Sequence changes in a minibinder against an archaeal ribonuclease P protein

The target was ribonuclease P protein component 2 from Candidatus Bathyarchaeota archaeon.

Target sequence: MRRARHTPHQGGQRLLKRAKRRYLALRIDADESPEAKELINTIWEAVTKLYGEHGASLTSMALITYNADAKTAVIRASLETLNQLRAAIATITAIRNKEAAVHVDAVSGTIKALAQKLQTQNVTQHKA

Starting binder, an 84-residue minibinder: SKERSIERLVRQFAELFQEAKKDGDPELLEIILDAFSIALKRFKPSKRFLRLVQVLLKENGLPLEKLVEAGGFEFVLEEEEEDQ

Here is the predicted structure of the unmutated complex.
């Protein structure tokens, strides 16, 4: 029995059914905004620690946007492993050895729907 | 600080647990319990930290028995073993 040799950025072409994707709006709770690379590596490591490198590759995680000033990001990931990804993100307690947390504020099937969910939350939650 | 990190972890876990309960999603519930069990073990918690975690989890309605099954937290949960 051999493990599949997929990499996170070189996806397995022979399994290309229409995999459903989800976009996750992330909010970073940290004193200093991390670099985008540090954020993605931290999320990847969190998934890997729980589910191995194969499990991490199955998330098909990609960074879509990053806003350092707002401490927000949008990532795209596979629906089939979304719950594992959300759980792994919740286990993050540090980014580059500095205390941090990453919150998933919204999940949607499109970037447009994600933006709409975030607008609704902002109206009801009073910006600080 | 190790205590602040545990508190953040429990808060994140409590939020996910409430979402799983609201949506009636038992798969998410099992996944988050397994993940938090693994994460808590990495802190190598003392009995004091386990008591803090136990209190926070009970206050948020989380089932301690499933964490024992997933992570083997023997110090705190052995005293709550079912003896019926």
């Amino acid at each position: 029995m051999r493990r599949a040799r997929h990499t996170p950025h070189q996806g397995g072409q022979r399994l290309l059914k229409r995999a459903k994707r989800r976009y996750l709006a992330l909010r970073i709770d940290a004193d200093e905004s991390p670099e985008a690379k540090e954020l993605i590596n931290t999320i990847w490591e969190a998934v890997t620690k729980l589910y191995g490198e194969h499990g991490a590759s199955l998330t098909s995680m990609a960074l879509i946007t990053y806003n350092a000033d707002a401490k927000t990001a949008v990532i795209r990931a596979s629906l089939e492993t979304l719950n594992q990804l959300r759980a792994a993100i919740a286990t993050i307690t540090a980014i580059r050895n500095k205390e941090a947390a990453v919150h998933v504020d919204a999940v949607s099937g499109t970037i447009k729907a994600l933006a709409q969910k975030l607008q609704t939350q902002n109206v009801t939650q009073h910006k600080a | 600080s190790k205590e602040r990190s545990i508190e953040r972890l429990v808060r994140q876990f409590a939020e996910l647990f409430q979402e799983a309960k609201k949506d009636g999603d038992p798969e998410l519930l099992e996944i988050i319990l397994d993940a938090f069990s693994i994460a808590l073990k990495r802190f190598k918690p003392s009995k004091r930290f386990l008591r803090l975690v136990q209190v926070l989890l009970k206050e948020n309605g989380l089932p301690l028995e499933k964490l024992v099954e997933a992570g083997g937290f023997e110090f705190v949960l052995e005293e709550e073993e079912e003896d019926q």

All structures and effects on binding reported here were computed, and none was measured experimentally.

Round 1. The binder bearing F36L was predicted to stick to the target far less well than the starting design, which remained the parent. Position 36, in the binder's second helix, made no persistent target contact as either phenylalanine or leucine, so the contacts did not explain the loss.

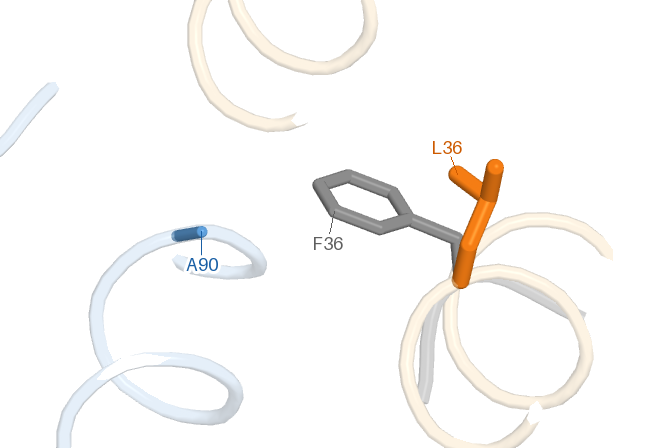
F36L near target Ala90, with the old side chain in gray, the new one in orange and target residues in blue. Throughout, dashed lines are the polar contacts of just the one model drawn; only those that persist from model to model count as bonds in the text.

Round 2. With Q12K in place, predicted binding fell, and the change was discarded. Gln12, in the binder's first helix, lay against target Ala90 and hydrogen-bonded to His103 and the Val102 backbone. Lysine still touched Ala90 and His103 but bonded instead to the backbone of target Ile89, Ala90 and Ile92. An amide, which both donates and accepts hydrogen bonds, probably suited this site better than a charged donor.

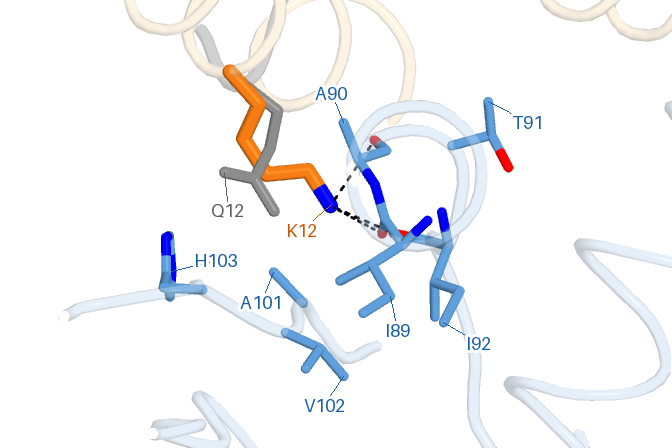
Q12K with target Ile89, Ala90, Ile92, Val102 and His103.

Round 3. Incorporating S5L/I31N sharply reduced predicted affinity, and the parent was kept. In the first helix, Leu5 only grazed target Thr93, against which serine had rested. In the second, Ile31 had covered target Asn83 and Gln84, whereas the smaller, polar asparagine reached only Gln84. Hydrogen bonds from binder Ser1 to target Glu99 and from binder Gln12 to target His103 also disappeared. Either change could have been responsible.

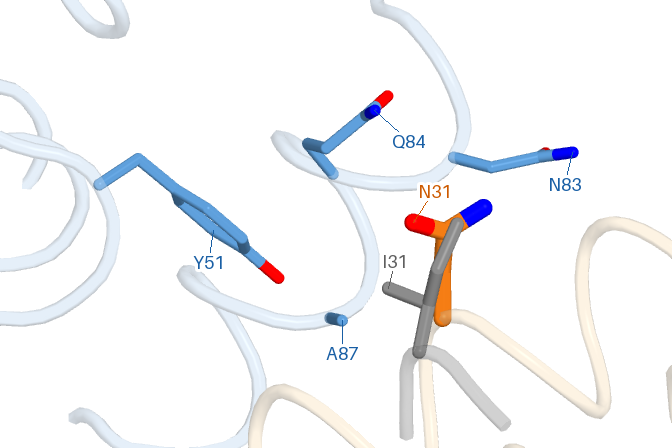
I31N with target Tyr51, Asn83, Gln84 and Ala87.

Round 4. With A35Q, the computed affinity of the binder for the target fell steeply, and the change was dropped. Ala35, in the second helix, had fitted against target Leu50 and Ala87. The variant could not be placed reliably on the target, which suggested that this nonpolar spot had no room for a long, polar side chain.

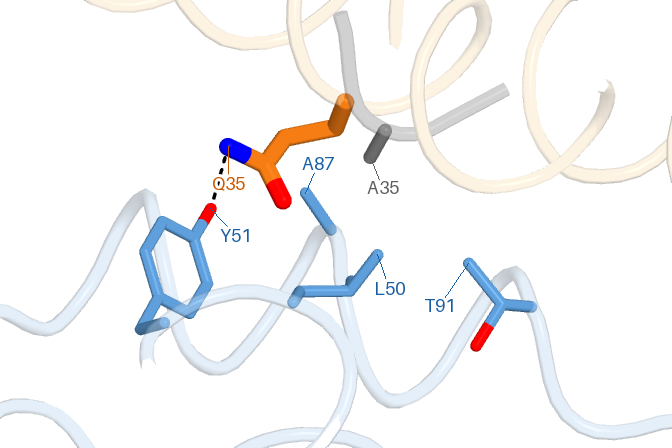
A35Q with target Leu50, Tyr51, Ala87 and Thr91.

Round 5. The R8T/Q12L/L28A/R42E variant was predicted to bind much more weakly and was set aside. In the parent, Arg8 formed a salt bridge with target Asp29, Gln12 bonded to the target strand carrying Val102 and His103, and Leu28 touched target Asn83. Glutamate at binder position 42 might have relieved repulsion between Arg42 and target Lys49, but no reliable binding arrangement emerged, and the four effects could not be separated.

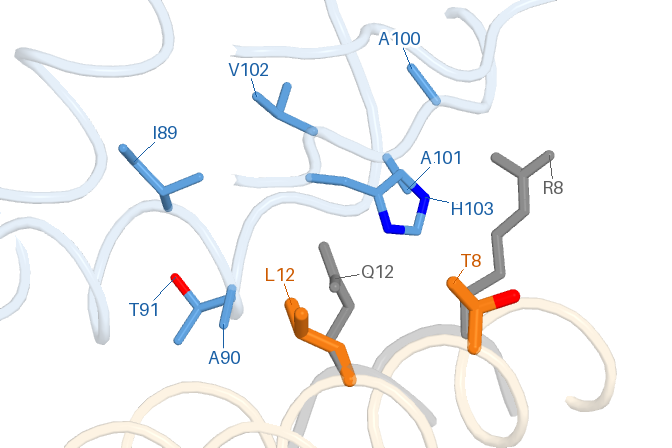
Q12L and R8T, with the variant laid onto the earlier design's pose, near target Ala90, Ala101, Val102 and His103.

Round 6. S1Q/L9P/D25E/F43Y rendered the binder less potent at binding in the prediction and was not retained. Leu9, in the first helix, had lain against target Thr91 and Thr93. Proline, which tends to disrupt helices, met Thr93, Glu99 and Ala101 as the binder shifted. Gln1 lost serine's backbone hydrogen bond to target Glu99, Glu25 lost aspartate's slight contact with target Asn83, and Tyr43 met target Lys49 instead of Thr93. Binder Ser5 and Glu7 gained hydrogen bonds to Glu99, but binder Arg4 lost its salt bridge there. No single cause was isolated.

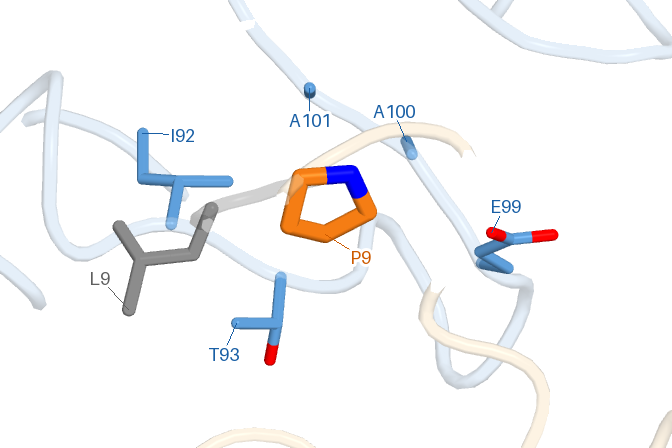
L9P, with the old binder laid onto the new pose, near target Thr93, Glu99 and Ala101.

Round 7. The binder bearing R8V/F43H was predicted to stick about as well as the parent, which was kept. Val8 gave up the salt bridge to target Asp29 and leaned against Thr93. His43, in the second helix, brushed target Thr93 as phenylalanine had. The salt bridge therefore seemed dispensable, unless a gain elsewhere masked its loss.

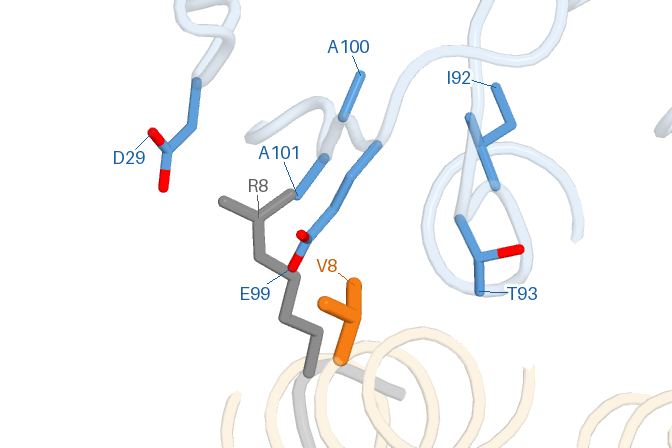
R8V with target Asp29, Thr93, Glu99 and Ala101.

Round 8. With L28F in place, predicted binding rose, and this variant became the parent. Leu28, in the second helix, had touched only target Asn83, whereas phenylalanine reached both Asn83 and Arg86. The broader ring probably covered more of this target helix, and aromatic faces generally pair well with arginine side chains.

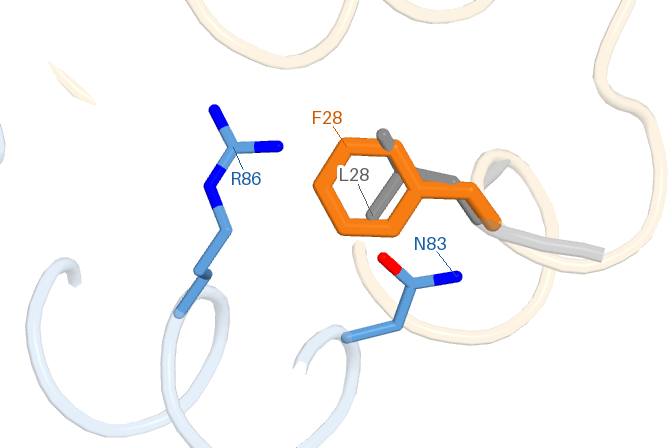
L28F with target Asn83 and Arg86.

Round 9. Incorporating E19L/F28Y/A39V/R42M greatly reduced predicted affinity, so the L28F parent stood. Leu19, in the first helix, lost glutamate's salt bridge to target Arg86. Tyr28 kept target Asn83 and Arg86 as partners, Val39 kept Thr91, and Met42 kept Lys49. However, binder Ala35 lost contact with target Ala87, and binder Phe43 with Thr93. The missing charge pair and crowding by valine were both plausible causes, but neither was tested alone.

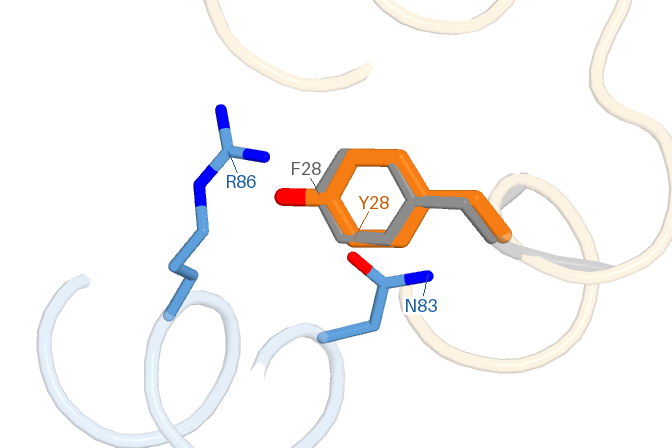
F28Y with target Asn83 and Arg86.

Round 10. With S5R/L9M, the computed affinity rose, and both changes were carried forward. Arg5 kept serine's contact with target Thr93 and extended to Glu99, placing a positive side chain near an acidic one, although no salt bridge was seen. The flexible, nonpolar Met9 lay against target Thr91 and Thr93, as leucine had. Binder Phe43 loosened from Thr93. The gain could be assigned only to the pair.

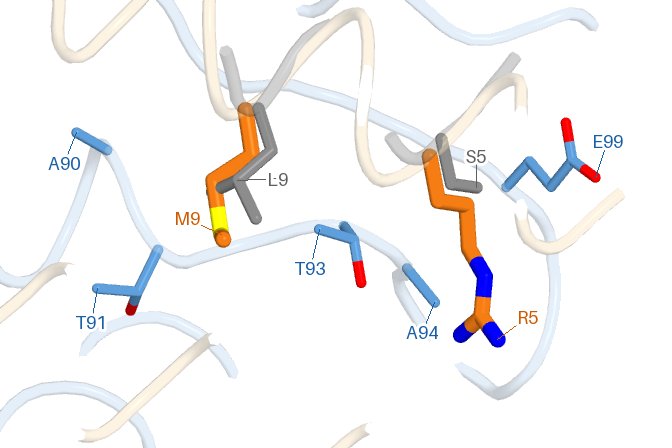
L9M and S5R with target Thr91, Thr93 and Glu99.

Round 11. The F36L variant of the new parent was predicted to bind about the same and was not adopted. Again, neither side chain made lasting contact with the target. The contrast with round 1 suggested that the effect depended on the surrounding sequence, for reasons the contacts did not reveal.

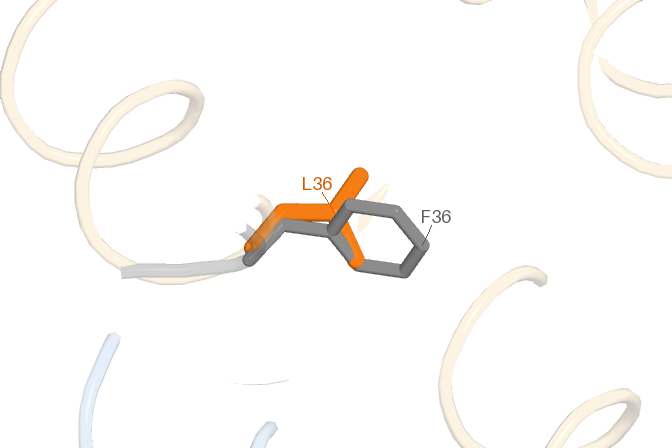
F36L, with no target residue close enough to be drawn.

Round 12. R42P rendered the binder less potent in the model and was discarded. Arg42, in the second helix, had rested against target Lys49 despite their like charges, whereas proline scarcely reached it. Removing the charge and restoring contact between binder Phe43 and target Thr93 were not enough, possibly because proline strained the helix and offered less surface.

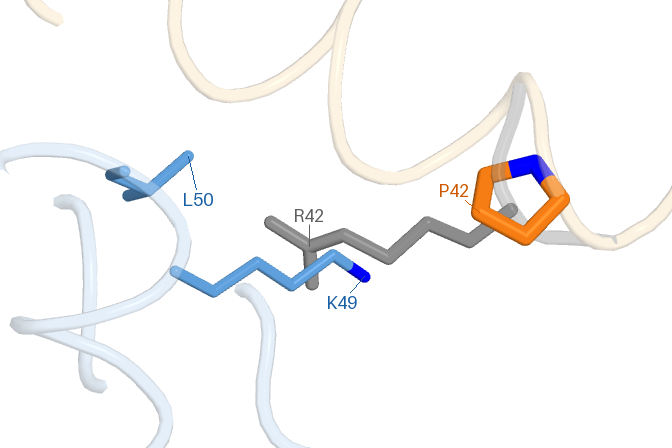
R42P with target Lys49 and Leu50.

Round 13. The binder bearing F43G was predicted to stick less well than the parent, which was retained. Phe43 had only brushed target Thr93, and glycine made no lasting contact. Since so little interface was lost, the ring may also have supported the binder's own structure.

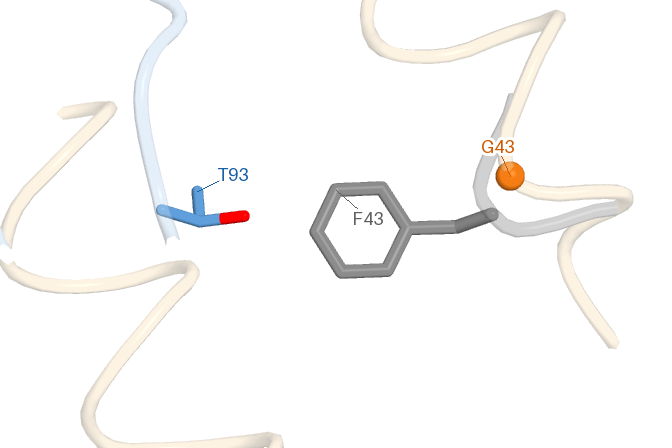
F43G with target Thr93.

Round 14. With F36L/L56I in place, predicted binding fell, and neither change was kept. Neither position held a steady target contact before or after, although binder Ser1 lost its backbone hydrogen bond to target Glu99. F36L alone had been neutral in this parent, which pointed to an indirect effect of Ile56, in the third helix, or of the combination.

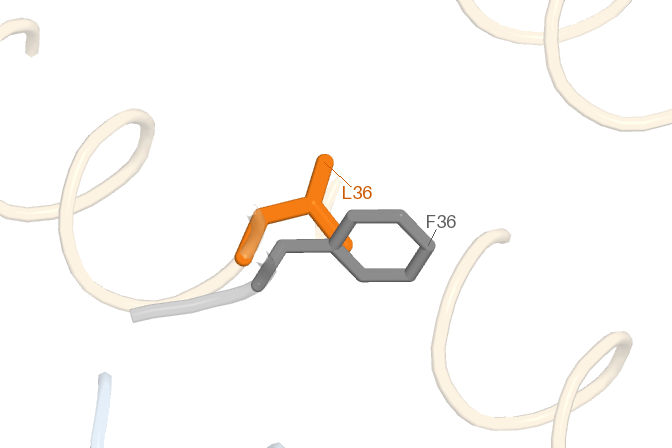
F36L, shown without target residues because none was close enough.

Round 15. Incorporating R8Q left predicted affinity essentially unaltered, and the parent kept arginine. Arg8 had formed both a salt bridge and a hydrogen bond to the backbone of target Asp29, whereas glutamine simply lay against target Ala101. This supported the inference from round 7 that the charge pair was replaceable.

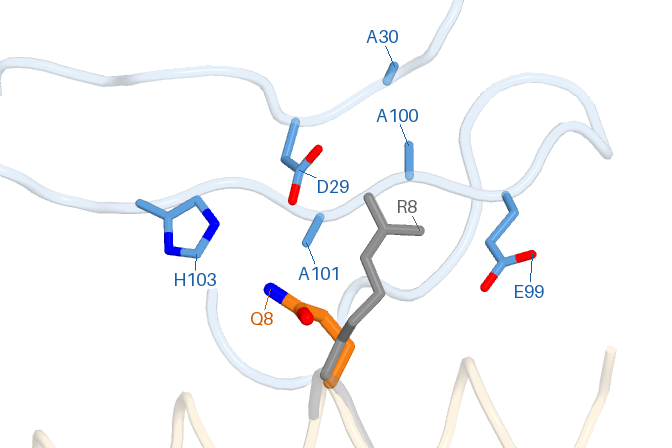
R8Q with target Asp29, Ala101 and His103.

Round 16. With A39G/S46T/L64V/L67I, the computed affinity rose, and all four changes entered the parent. In the second helix, glycine reduced alanine's contact with target Thr91 to a graze, while binder Phe43 settled against target Thr93. Position 46, in a loop, and positions 64 and 67, in the fourth helix, made no steady target contact in either form. A small adjustment of the fold may have improved the fit, but no single change could be credited.

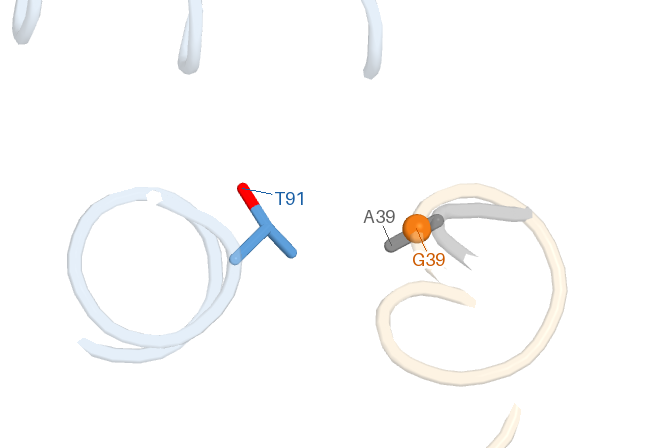
A39G with target Thr91.

Round 17. The R8A/F28M/F36L/K44G variant was predicted to bind far more weakly and was dropped. Ala8 lost arginine's contacts with target Asp29 and Ala101, and Met28 kept target Asn83 but lost Arg86. Positions 36 and 44 still had no steady target partner. New contacts from binder Phe13 to target Ala87 and from binder Arg42 to the target Thr91 backbone did not compensate. The result agreed with the value of a ring at position 28 without isolating it.

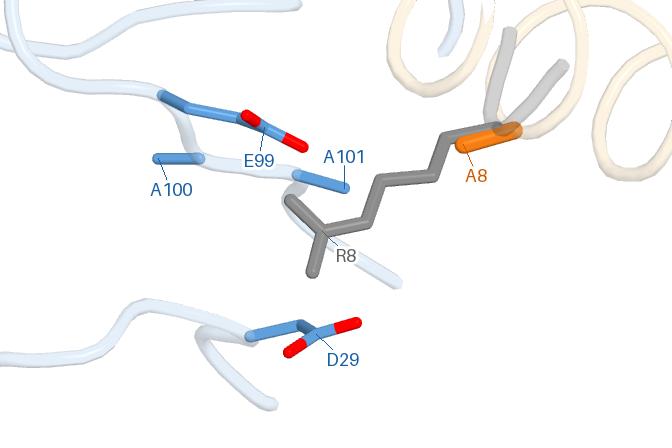
R8A with target Asp29, Glu99 and Ala101.

Round 18. F43Q rendered the binder less potent in the prediction, and the parent was kept. Glutamine replaced the ring's contact with target Thr93 by a hydrogen bond to the same residue. Since glycine had also fared worse, while histidine was tolerated alongside R8V, a ring seemed more useful here than an added polar bond.

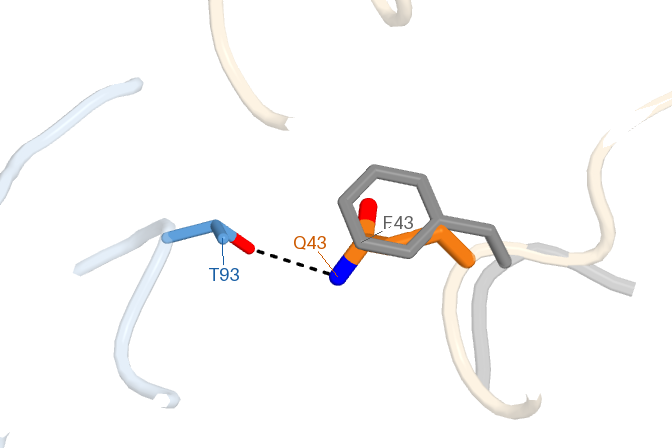
F43Q with target Thr93.

The best design was that of round 16, carrying S5R/L9M/L28F/A39G/S46T/L64V/L67I. It was predicted to bind far better than the starting design, and its interface was modelled with confidence.

Final binder: SKERRIERMVRQFAELFQEAKKDGDPEFLEIILDAFSIGLKRFKPTKRFLRLVQVLLKENGLPVEKIVEAGGFEFVLEEEEEDQ

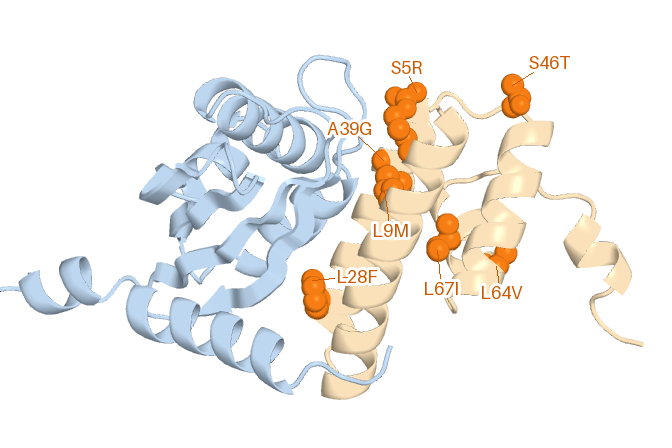
The whole final complex, with the target in pale blue, the binder in pale orange and side chains that differ from the start as orange spheres.

Overall, the predictions favored two binder helices covering the target surface from Asn83 to Thr93, together with Leu50 and the stretch from Glu99 to His103. The clearest preferences, each from a single change, were for phenylalanine over leucine at binder position 28, against target Asn83 and Arg86; a small alanine at 35, against Leu50 and Ala87; glutamine over lysine at 12, bonding to the Val102 backbone; and a ring at 43, beside Thr93.

Arginine at binder position 5, near target Glu99, and methionine at 9, over Thr91 and Thr93, were favored as a pair. Support for an acidic residue at 19 opposite Arg86, a nonpolar one at 31 against Asn83 and Gln84, and a very small one at 39 came only from combined changes. Binder Phe13, Leu16 and Ile38 supplied further nonpolar contact but were never varied.

The predictions disfavored a long polar side chain at binder position 35, glycine or glutamine at 43, and proline in the contacting helices, shown alone only at 42. The salt bridge from binder Arg8 to target Asp29 appeared optional, and neither new hydrogen bonds nor changes away from the interface could be assumed to help or to be harmless.